A binder for this site has to cover hydrophobic side chains that lie right beside charged ones, on a surface made mostly of helix and loop. Burying the first kind is favorable, but burying the second costs energy unless a polar partner replaces the lost water. The target was the C-terminal domain of a bacterial DIP2311-like transcriptional regulator, and the binder was an antibody Fv. All structures and binding effects described here were computed, not measured.

Target sequence: MAKVQLNERQLKVIKRMLQTDIKGFEGGISAKKYMSITSTSKATATRDLQHMFAIKALKQIGSGRSVRYELNL

Starting design: VH: EVQLQQSGPELVKPGASVKISCKTSGYTSRYTLNYWVKQSLGKSLEWIGGNLVAYHVTTYKQFFKGKATLTVDKSSSTAYMELRSLTSEDSAVYYCAREVFRKRLDRVFWGQGTSVTVSS VL: DIVMTQSQKFMSTSVGDRVSVTCKSSQNVEYDLAWYQQKPGQSPKALIYSGSNKQSGVPDHFTGSGSGTDFTLTISNVQSADLAEYFCQQDDDLPSTFGGGTKLEIK

Folding the sequences together gives this model.
Amino acid sequence: MAKVQLNERQLKVIKRMLQTDIKGFEGGISAKKYMSITSTSKATATRDLQHMFAIKALKQIGSGRSVRYELNL
Amino acid sequence: EVQLQQSGPELVKPGASVKISCKTSGYTSRYTLNYWVKQSLGKSLEWIGGNLVAYHVTTYKQFFKGKATLTVDKSSSTAYMELRSLTSEDSAVYYCAREVFRKRLDRVFWGQGTSVTVSS
Amino acid sequence: DIVMTQSQKFMSTSVGDRVSVTCKSSQNVEYDLAWYQQKPGQSPKALIYSGSNKQSGVPDHFTGSGSGTDFTLTISNVQSADLAEYFCQQDDDLPSTFGGGTKLEIK
């Protein structure tokens, strides 16, 4: 089974999404919310989210400037 | 009642490698973080890294990249940590722990520890 | 890395007493603070998560309080079985880090 590594920012965010009650991340997580949690740039947040989407840890909701992500349960 | 059973003590020579196992029994959740902690005499506990099993992903503390390799065998519910190029600084008790994210369940469970002694 | 400081390395008390074990973080960790008990020769046992939430099966005389940078584990009506080392862990930022521990002695 191929091993995928996530960085510490990505793991922090996934843990918070998993630890939160059903309503803790209503509507999913945006790049802006990711930036707030990880104290990183928009470019880094976008890359991190897209990576987690590509490995199917997250699923995408919406598109364009309205894009958000939820855990892929 | 989640239980984590670790492999037994290791006495090894410098330069060798060791692979510690951690088998989970009892109720298990798909959404858990299996992580490892180093307990050295006279030092604070150190988080080594973790494996988020449902998504087949691993994260390491930077210091332990290259020293530790974390893997999981889902069919046997067993997590492994391999430590390589051992030195006396690696002598410690190593714990596996499982963090469960379900609100209704206990959050963290620990294995009994595995002592690794690197002799000169 | 976030440094977790437990200023008291040793505390001595008697059965029936009330003791407070403190933990300070080098930066705000909000409520993301856990407490563990480690009895001699045993692995750590989780007591408190998220600052004040008890794990199931943890006796009522253990209470977690605090937020931000200052946290306290209070052990009311200390019992002989509470002889252990107690340490905190922040899990707000990675790597997760632990306090140096406080050893509680029971006279």

Binder residues are marked HC (heavy chain) or LC (light chain) and numbered sequentially along each chain. Unmarked residues are the target's.

## Trial 1: HC T58G, LC D93N

HC T58 in CDR-H2 made backbone-to-backbone hydrogen bonds with V4 and L6, and LC D93 in CDR-L3 formed a salt bridge with K12. With both mutations applied, binding was presumably reduced. The variant could not be placed reliably on the target, so any explanation is tentative: glycine may have loosened the paired backbone, and asparagine lacks the charge for a salt bridge.

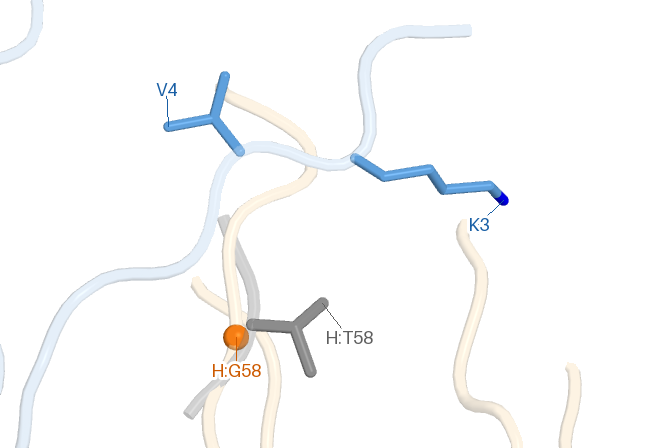
HC T58G near K3 and V4, with the old side chain gray, the new one orange and target residues blue. Dashes in these pictures mark polar contacts in a single prediction; some don't hold up in repeat predictions, and the text doesn't count them.

## Trial 2: HC Y55F, LC D32Q, LC L94V

HC Y55 in CDR-H2 rested on A57, LC D32 in CDR-L1 had no stable contact, and LC L94 in CDR-L3 lay against E8 and L11. The sequence containing these mutations was predicted to bind far more tightly and became the working design.

HC F55 now also reached L71 and L73, LC V94 added K12, and LC Q32 grazed Q19, although LC D92 lost a backbone hydrogen bond to K12. Dropping the hydroxyl plausibly suited the ring to its leucine neighbors, but no single mutation can be credited.

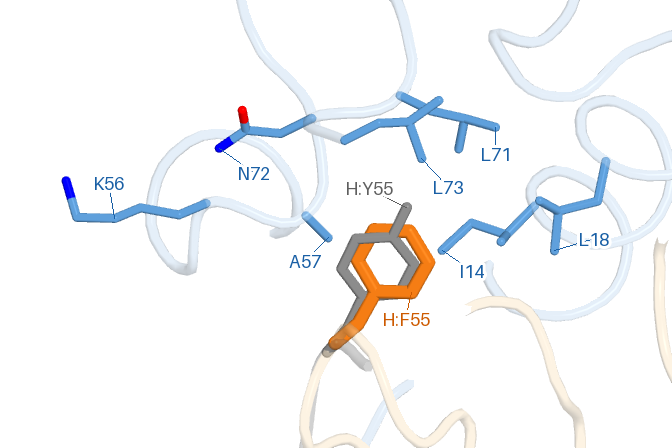
HC Y55F with I14, A57, L71 and L73.

## Trial 3: HC H56N, HC F101Y, HC K103P

HC H56 in CDR-H2 brushed M1 and V4. In CDR-H3, HC F101 covered K15, L18 and Q19, while HC K103 made no lasting contact. Of the working design and this variant, the better predicted binder was the working design.

HC Y101 kept only L18, and the other new residues found no steady partner. The binder shifted, breaking the HC T58 backbone pairing and the contact of framework HC W47 with L11. New hydrogen bonds from HC R30 apparently did not compensate.

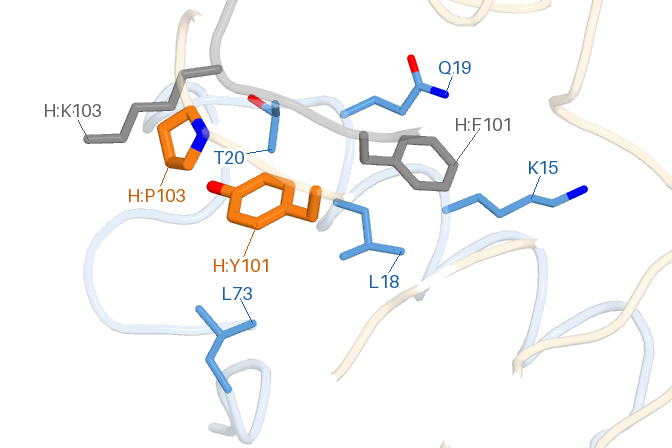
HC F101Y and HC K103P with K15, L18 and Q19.

## Trial 4: LC D92Y, LC V94T

In CDR-L3, LC D92 formed a salt bridge with R16, and LC V94 touched E8, L11 and K12. These mutations were expected to lower affinity.

LC Y92 lay against R16 and made a backbone hydrogen bond to it, but LC T94 lost its hold. The binder moved, again giving up the HC T58 and HC W47 contacts. Threonine has nearly valine's shape, so its hydroxyl may have been unwelcome beside L11, though the lost salt bridge could also be responsible.

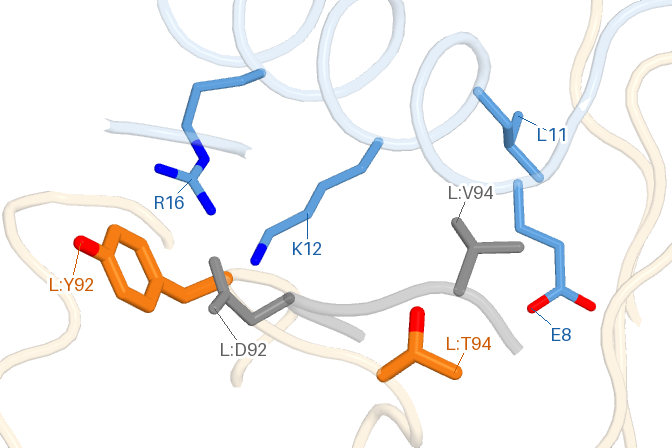
LC D92Y and LC V94T with E8, L11, K12 and R16.

## Trial 5: LC D92Y, LC V94D

The same residues, which met R16 and the patch around L11, were changed again, now with aspartate at LC 94. With this pair applied, binding was presumably much reduced.

LC D94 formed a salt bridge with K15, but in a shifted arrangement lacking the HC T58 and HC W47 contacts. Only LC 94 differed from trial 4, so aspartate fared worse than threonine, probably because its charge was ill suited to L11 and the acidic E8.

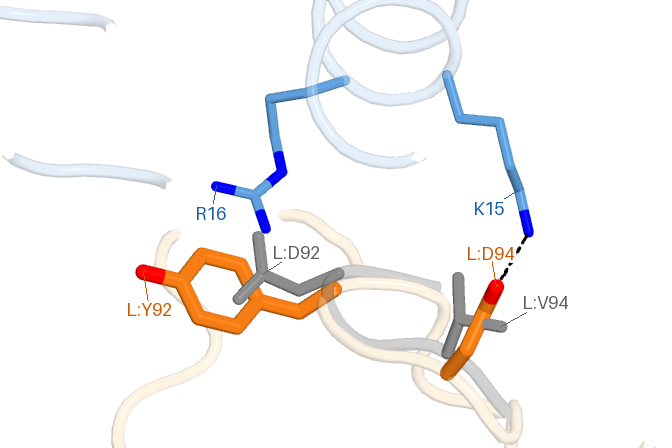
LC V94D and LC D92Y with K15 and R16, the old binder laid onto the new pose.

## Trial 6: HC V57I, HC T59A, HC F101Y

In CDR-H2, HC V57 touched V4 and L6, while HC T59 hydrogen-bonded to the L6 backbone and nestled among L6, N7, E8 and L11. HC F101 covered K15, L18 and Q19. The sequence containing these mutations was predicted to bind more loosely.

HC I57 traded V4 for I55, and HC A59, with no hydroxyl, kept only L11. HC Y101 left K15, which also lost its salt bridge to HC E99. Any of these losses could have contributed.

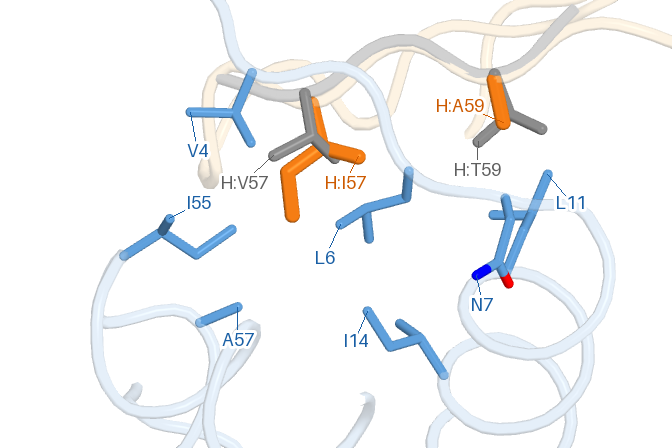
HC V57I and HC T59A with V4, L6, L11 and I55.

## Trial 7: HC L52F, LC D92I

HC L52 in CDR-H2 sat against L11 and I14, and LC D92 paired with R16. Between this variant and the working design, the predictions strongly favored the working design.

HC F52 additionally reached L18, and LC I92 touched R16 without balancing its charge. The HC W47 contact with L11 and the HC E99 salt bridge disappeared, suggesting that the larger ring may have crowded its neighbors.

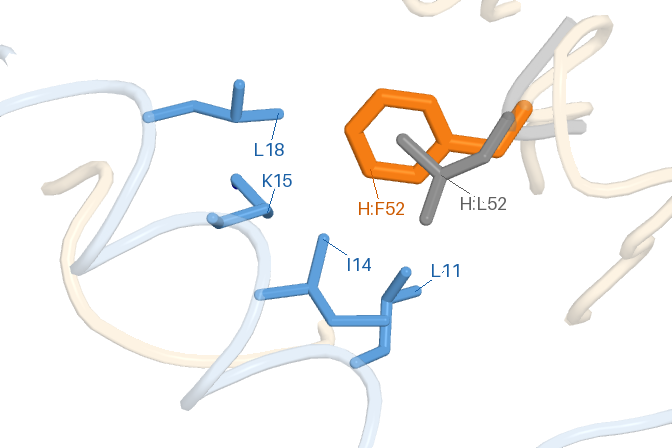
HC L52F with L11, I14, K15 and L18.

## Trial 8: HC L33A, HC E99D

HC L33 in CDR-H1 leaned on K15, and HC E99 in CDR-H3 paired with its charge. These mutations were expected to lower affinity sharply.

Neither shorter side chain held the target, and the binder slid, pulling HC W47 and HC L52 off L11. Aspartate kept the charge but apparently lacked the reach.

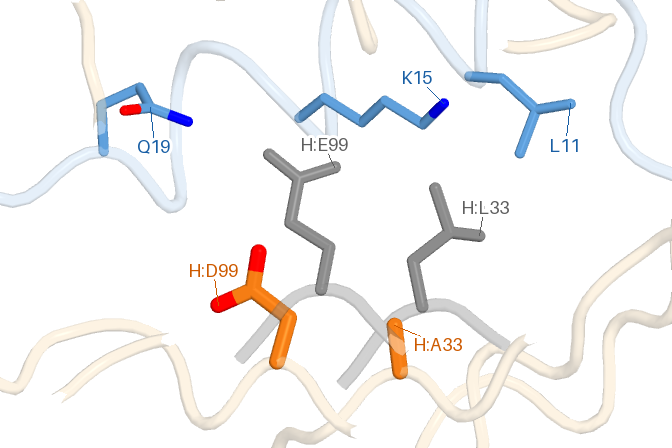
HC L33A and HC E99D with L11, K15 and Q19.

## Trial 9: HC T59N, HC D106N

HC T59 hydrogen-bonded to L6 and fitted against N7, E8 and L11, while HC D106 in CDR-H3 skimmed Q19. With both replaced by asparagine, binding was presumably much weakened.

HC N106 gained a hydrogen bond to the Q19 backbone, but HC N59 retained only L11, and the HC T58 pairing broke as the binder shifted. Polarity alone seemed unable to replace threonine's geometry.

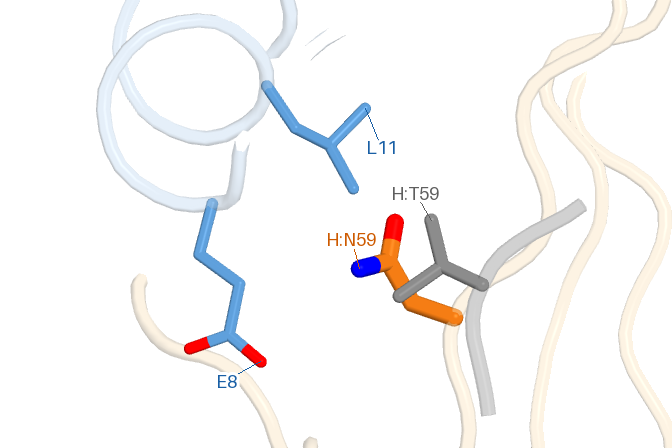
HC T59N with E8 and L11, the old binder laid onto the new pose.

## Trial 10: HC F55T, LC D91L

HC F55 contacted A57, L71 and L73, and LC D91 in CDR-L3 formed a salt bridge with K15. The sequence containing these mutations was predicted to bind about as tightly, and the working design was retained.

HC T55 touched I14 instead, and LC L91 hydrogen-bonded to K15 through its backbone. Either both changes were tolerated, or a gain at one offset a loss at the other.

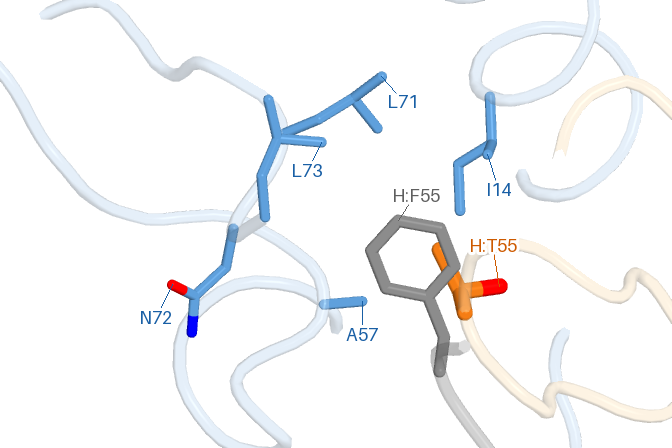
HC F55T with I14, A57, L71 and L73.

## Trial 11: HC F55N, HC T59V

HC F55 lay on A57, L71 and L73, and HC T59 held the L6 backbone. Of the two designs, the working design was the better predicted binder.

HC N55 exchanged its nonpolar contacts for a hydrogen bond to the N72 backbone. HC V59 still touched L6, E8 and L11 but lost the hydrogen bond, suggesting that threonine's hydroxyl mattered as well as its shape.

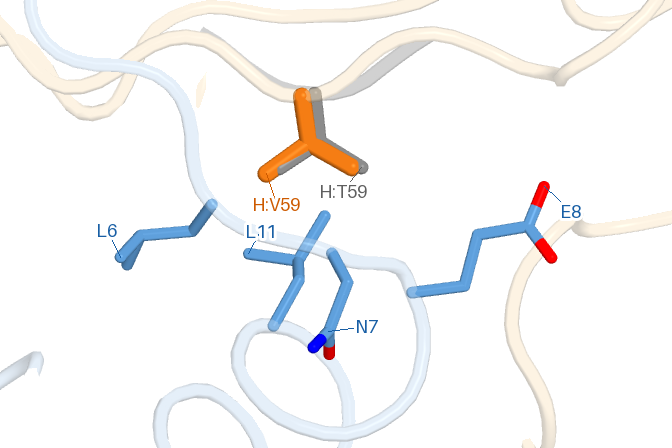
HC T59V with L6, N7, E8 and L11.

## Trial 12: HC Y31G, LC V94W

HC Y31 in CDR-H1 covered L18 and L73, and LC V94 met E8, L11 and K12. These mutations were expected to lower affinity greatly.

HC G31 scarcely reached L18. LC W94 touched L11 and K15, while HC W47 and HC L33 lost their respective contacts with those residues. The likely costs were an uncovered hydrophobic patch and too much bulk beside L11.

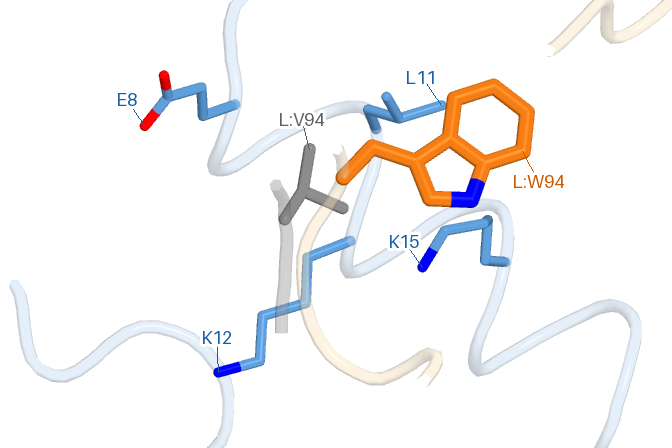
LC V94W with E8, L11, K12 and K15.

## Trial 13: HC A54L, LC D91Y

HC A54 in CDR-H2 had no stable contact, and LC D91 formed a salt bridge with K15. With these mutations applied, binding was presumably enhanced, and the variant became the working design.

HC L54 lightly touched L18 and L73, and LC Y91 made a backbone hydrogen bond to K15. HC F55 gained I14, while HC Y31 left L73. Extra hydrophobic burial may have helped, and K15 could probably spare this salt bridge because HC E99 still paired with it.

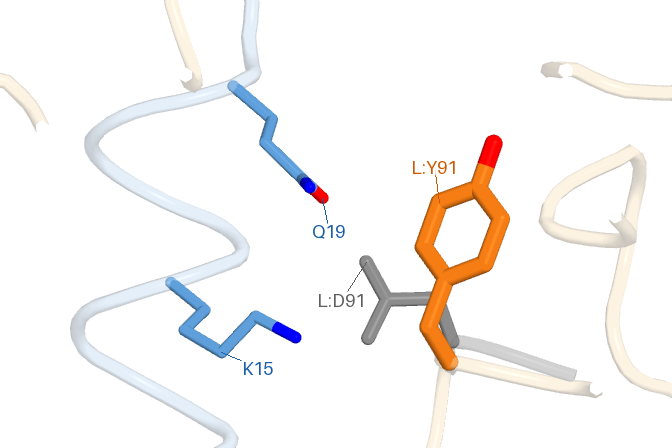
LC D91Y with K15 and Q19.

## Trial 14: LC Y31N, LC S96Y

Neither LC Y31 in CDR-L1 nor LC S96 in CDR-L3 steadily touched the target. The sequence containing these mutations was predicted to bind far more loosely.

LC N31 stayed out of contact. LC Y96 hydrogen-bonded to K15, but HC L33 lost K15 and LC V94 lost K12. Crowding is possible, though the contacts hardly explain so large a drop.

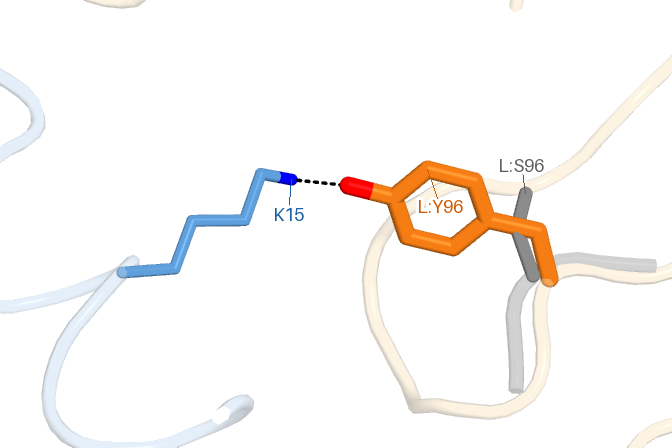
LC S96Y with K15.

## Trial 15: HC E99S, LC Y91F

HC E99 formed a salt bridge with K15, and LC Y91 hydrogen-bonded to that lysine through its backbone. The working design was predicted to bind better than this variant.

LC F91 preserved the backbone bond, but HC S99 made no steady contact, and HC L33 and HC L52 lost K15 and I14, respectively. Leaving K15 without a salt bridge was the likelier cause.

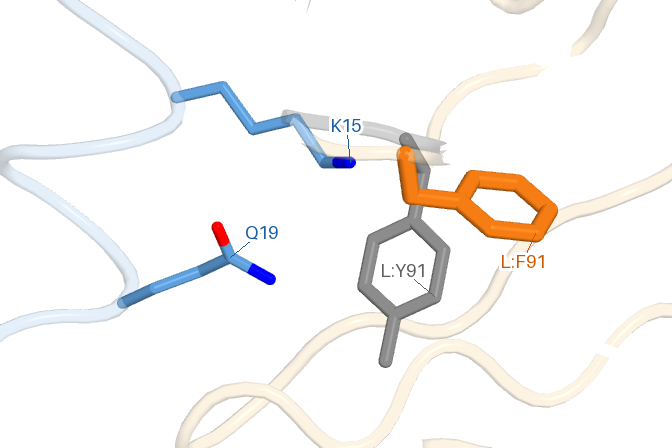
LC Y91F with K15 and Q19.

## What the target wants

The best design, from trial 13, carried HC A54L, HC Y55F, LC D32Q, LC D91Y and LC L94V. It had a confidently modelled interface and was predicted to bind far better than the start.

Final design: VH: EVQLQQSGPELVKPGASVKISCKTSGYTSRYTLNYWVKQSLGKSLEWIGGNLVLFHVTTYKQFFKGKATLTVDKSSSTAYMELRSLTSEDSAVYYCAREVFRKRLDRVFWGQGTSVTVSS VL: DIVMTQSQKFMSTSVGDRVSVTCKSSQNVEYQLAWYQQKPGQSPKALIYSGSNKQSGVPDHFTGSGSGTDFTLTISNVQSADLAEYFCQQYDDVPSTFGGGTKLEIK

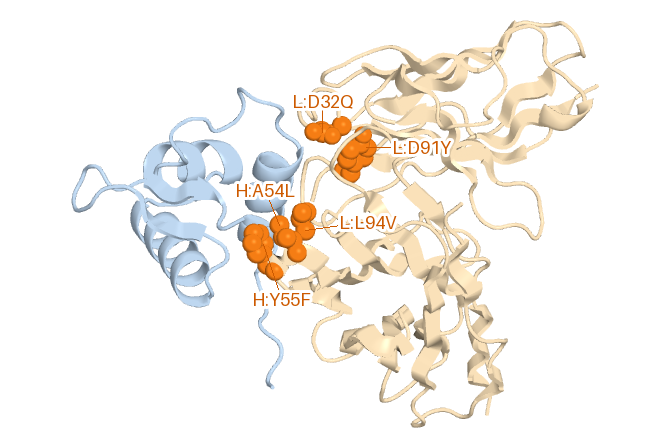
The final complex, with the target pale blue, the binder pale orange and side chains that differ from the start as orange spheres.

The predictions favored snug nonpolar cover: HC L33, HC W47, HC L52 and a small hydrophobic residue at LC 94 around L11, and HC Y31 and HC F101 over L18. Phenylalanine at HC 55 suited I14, A57 and L71, although threonine was tolerated in one combination. They also favored keeping the HC T58 backbone paired with V4 and L6, with threonine at HC 59 supplying both shape and a hydroxyl.

Among the charges, the favored partners were a long acidic side chain at HC 99 for K15, and aspartates at LC 92 and LC 93 for R16 and K12. LC 91 did not need a charge. Since mutations came in groups, these assignments remain inferences. The predictions argued against polar or bulky residues at LC 94, added bulk at HC 52, shortened side chains around K15, and new polar contacts gained at the expense of the backbone pairing.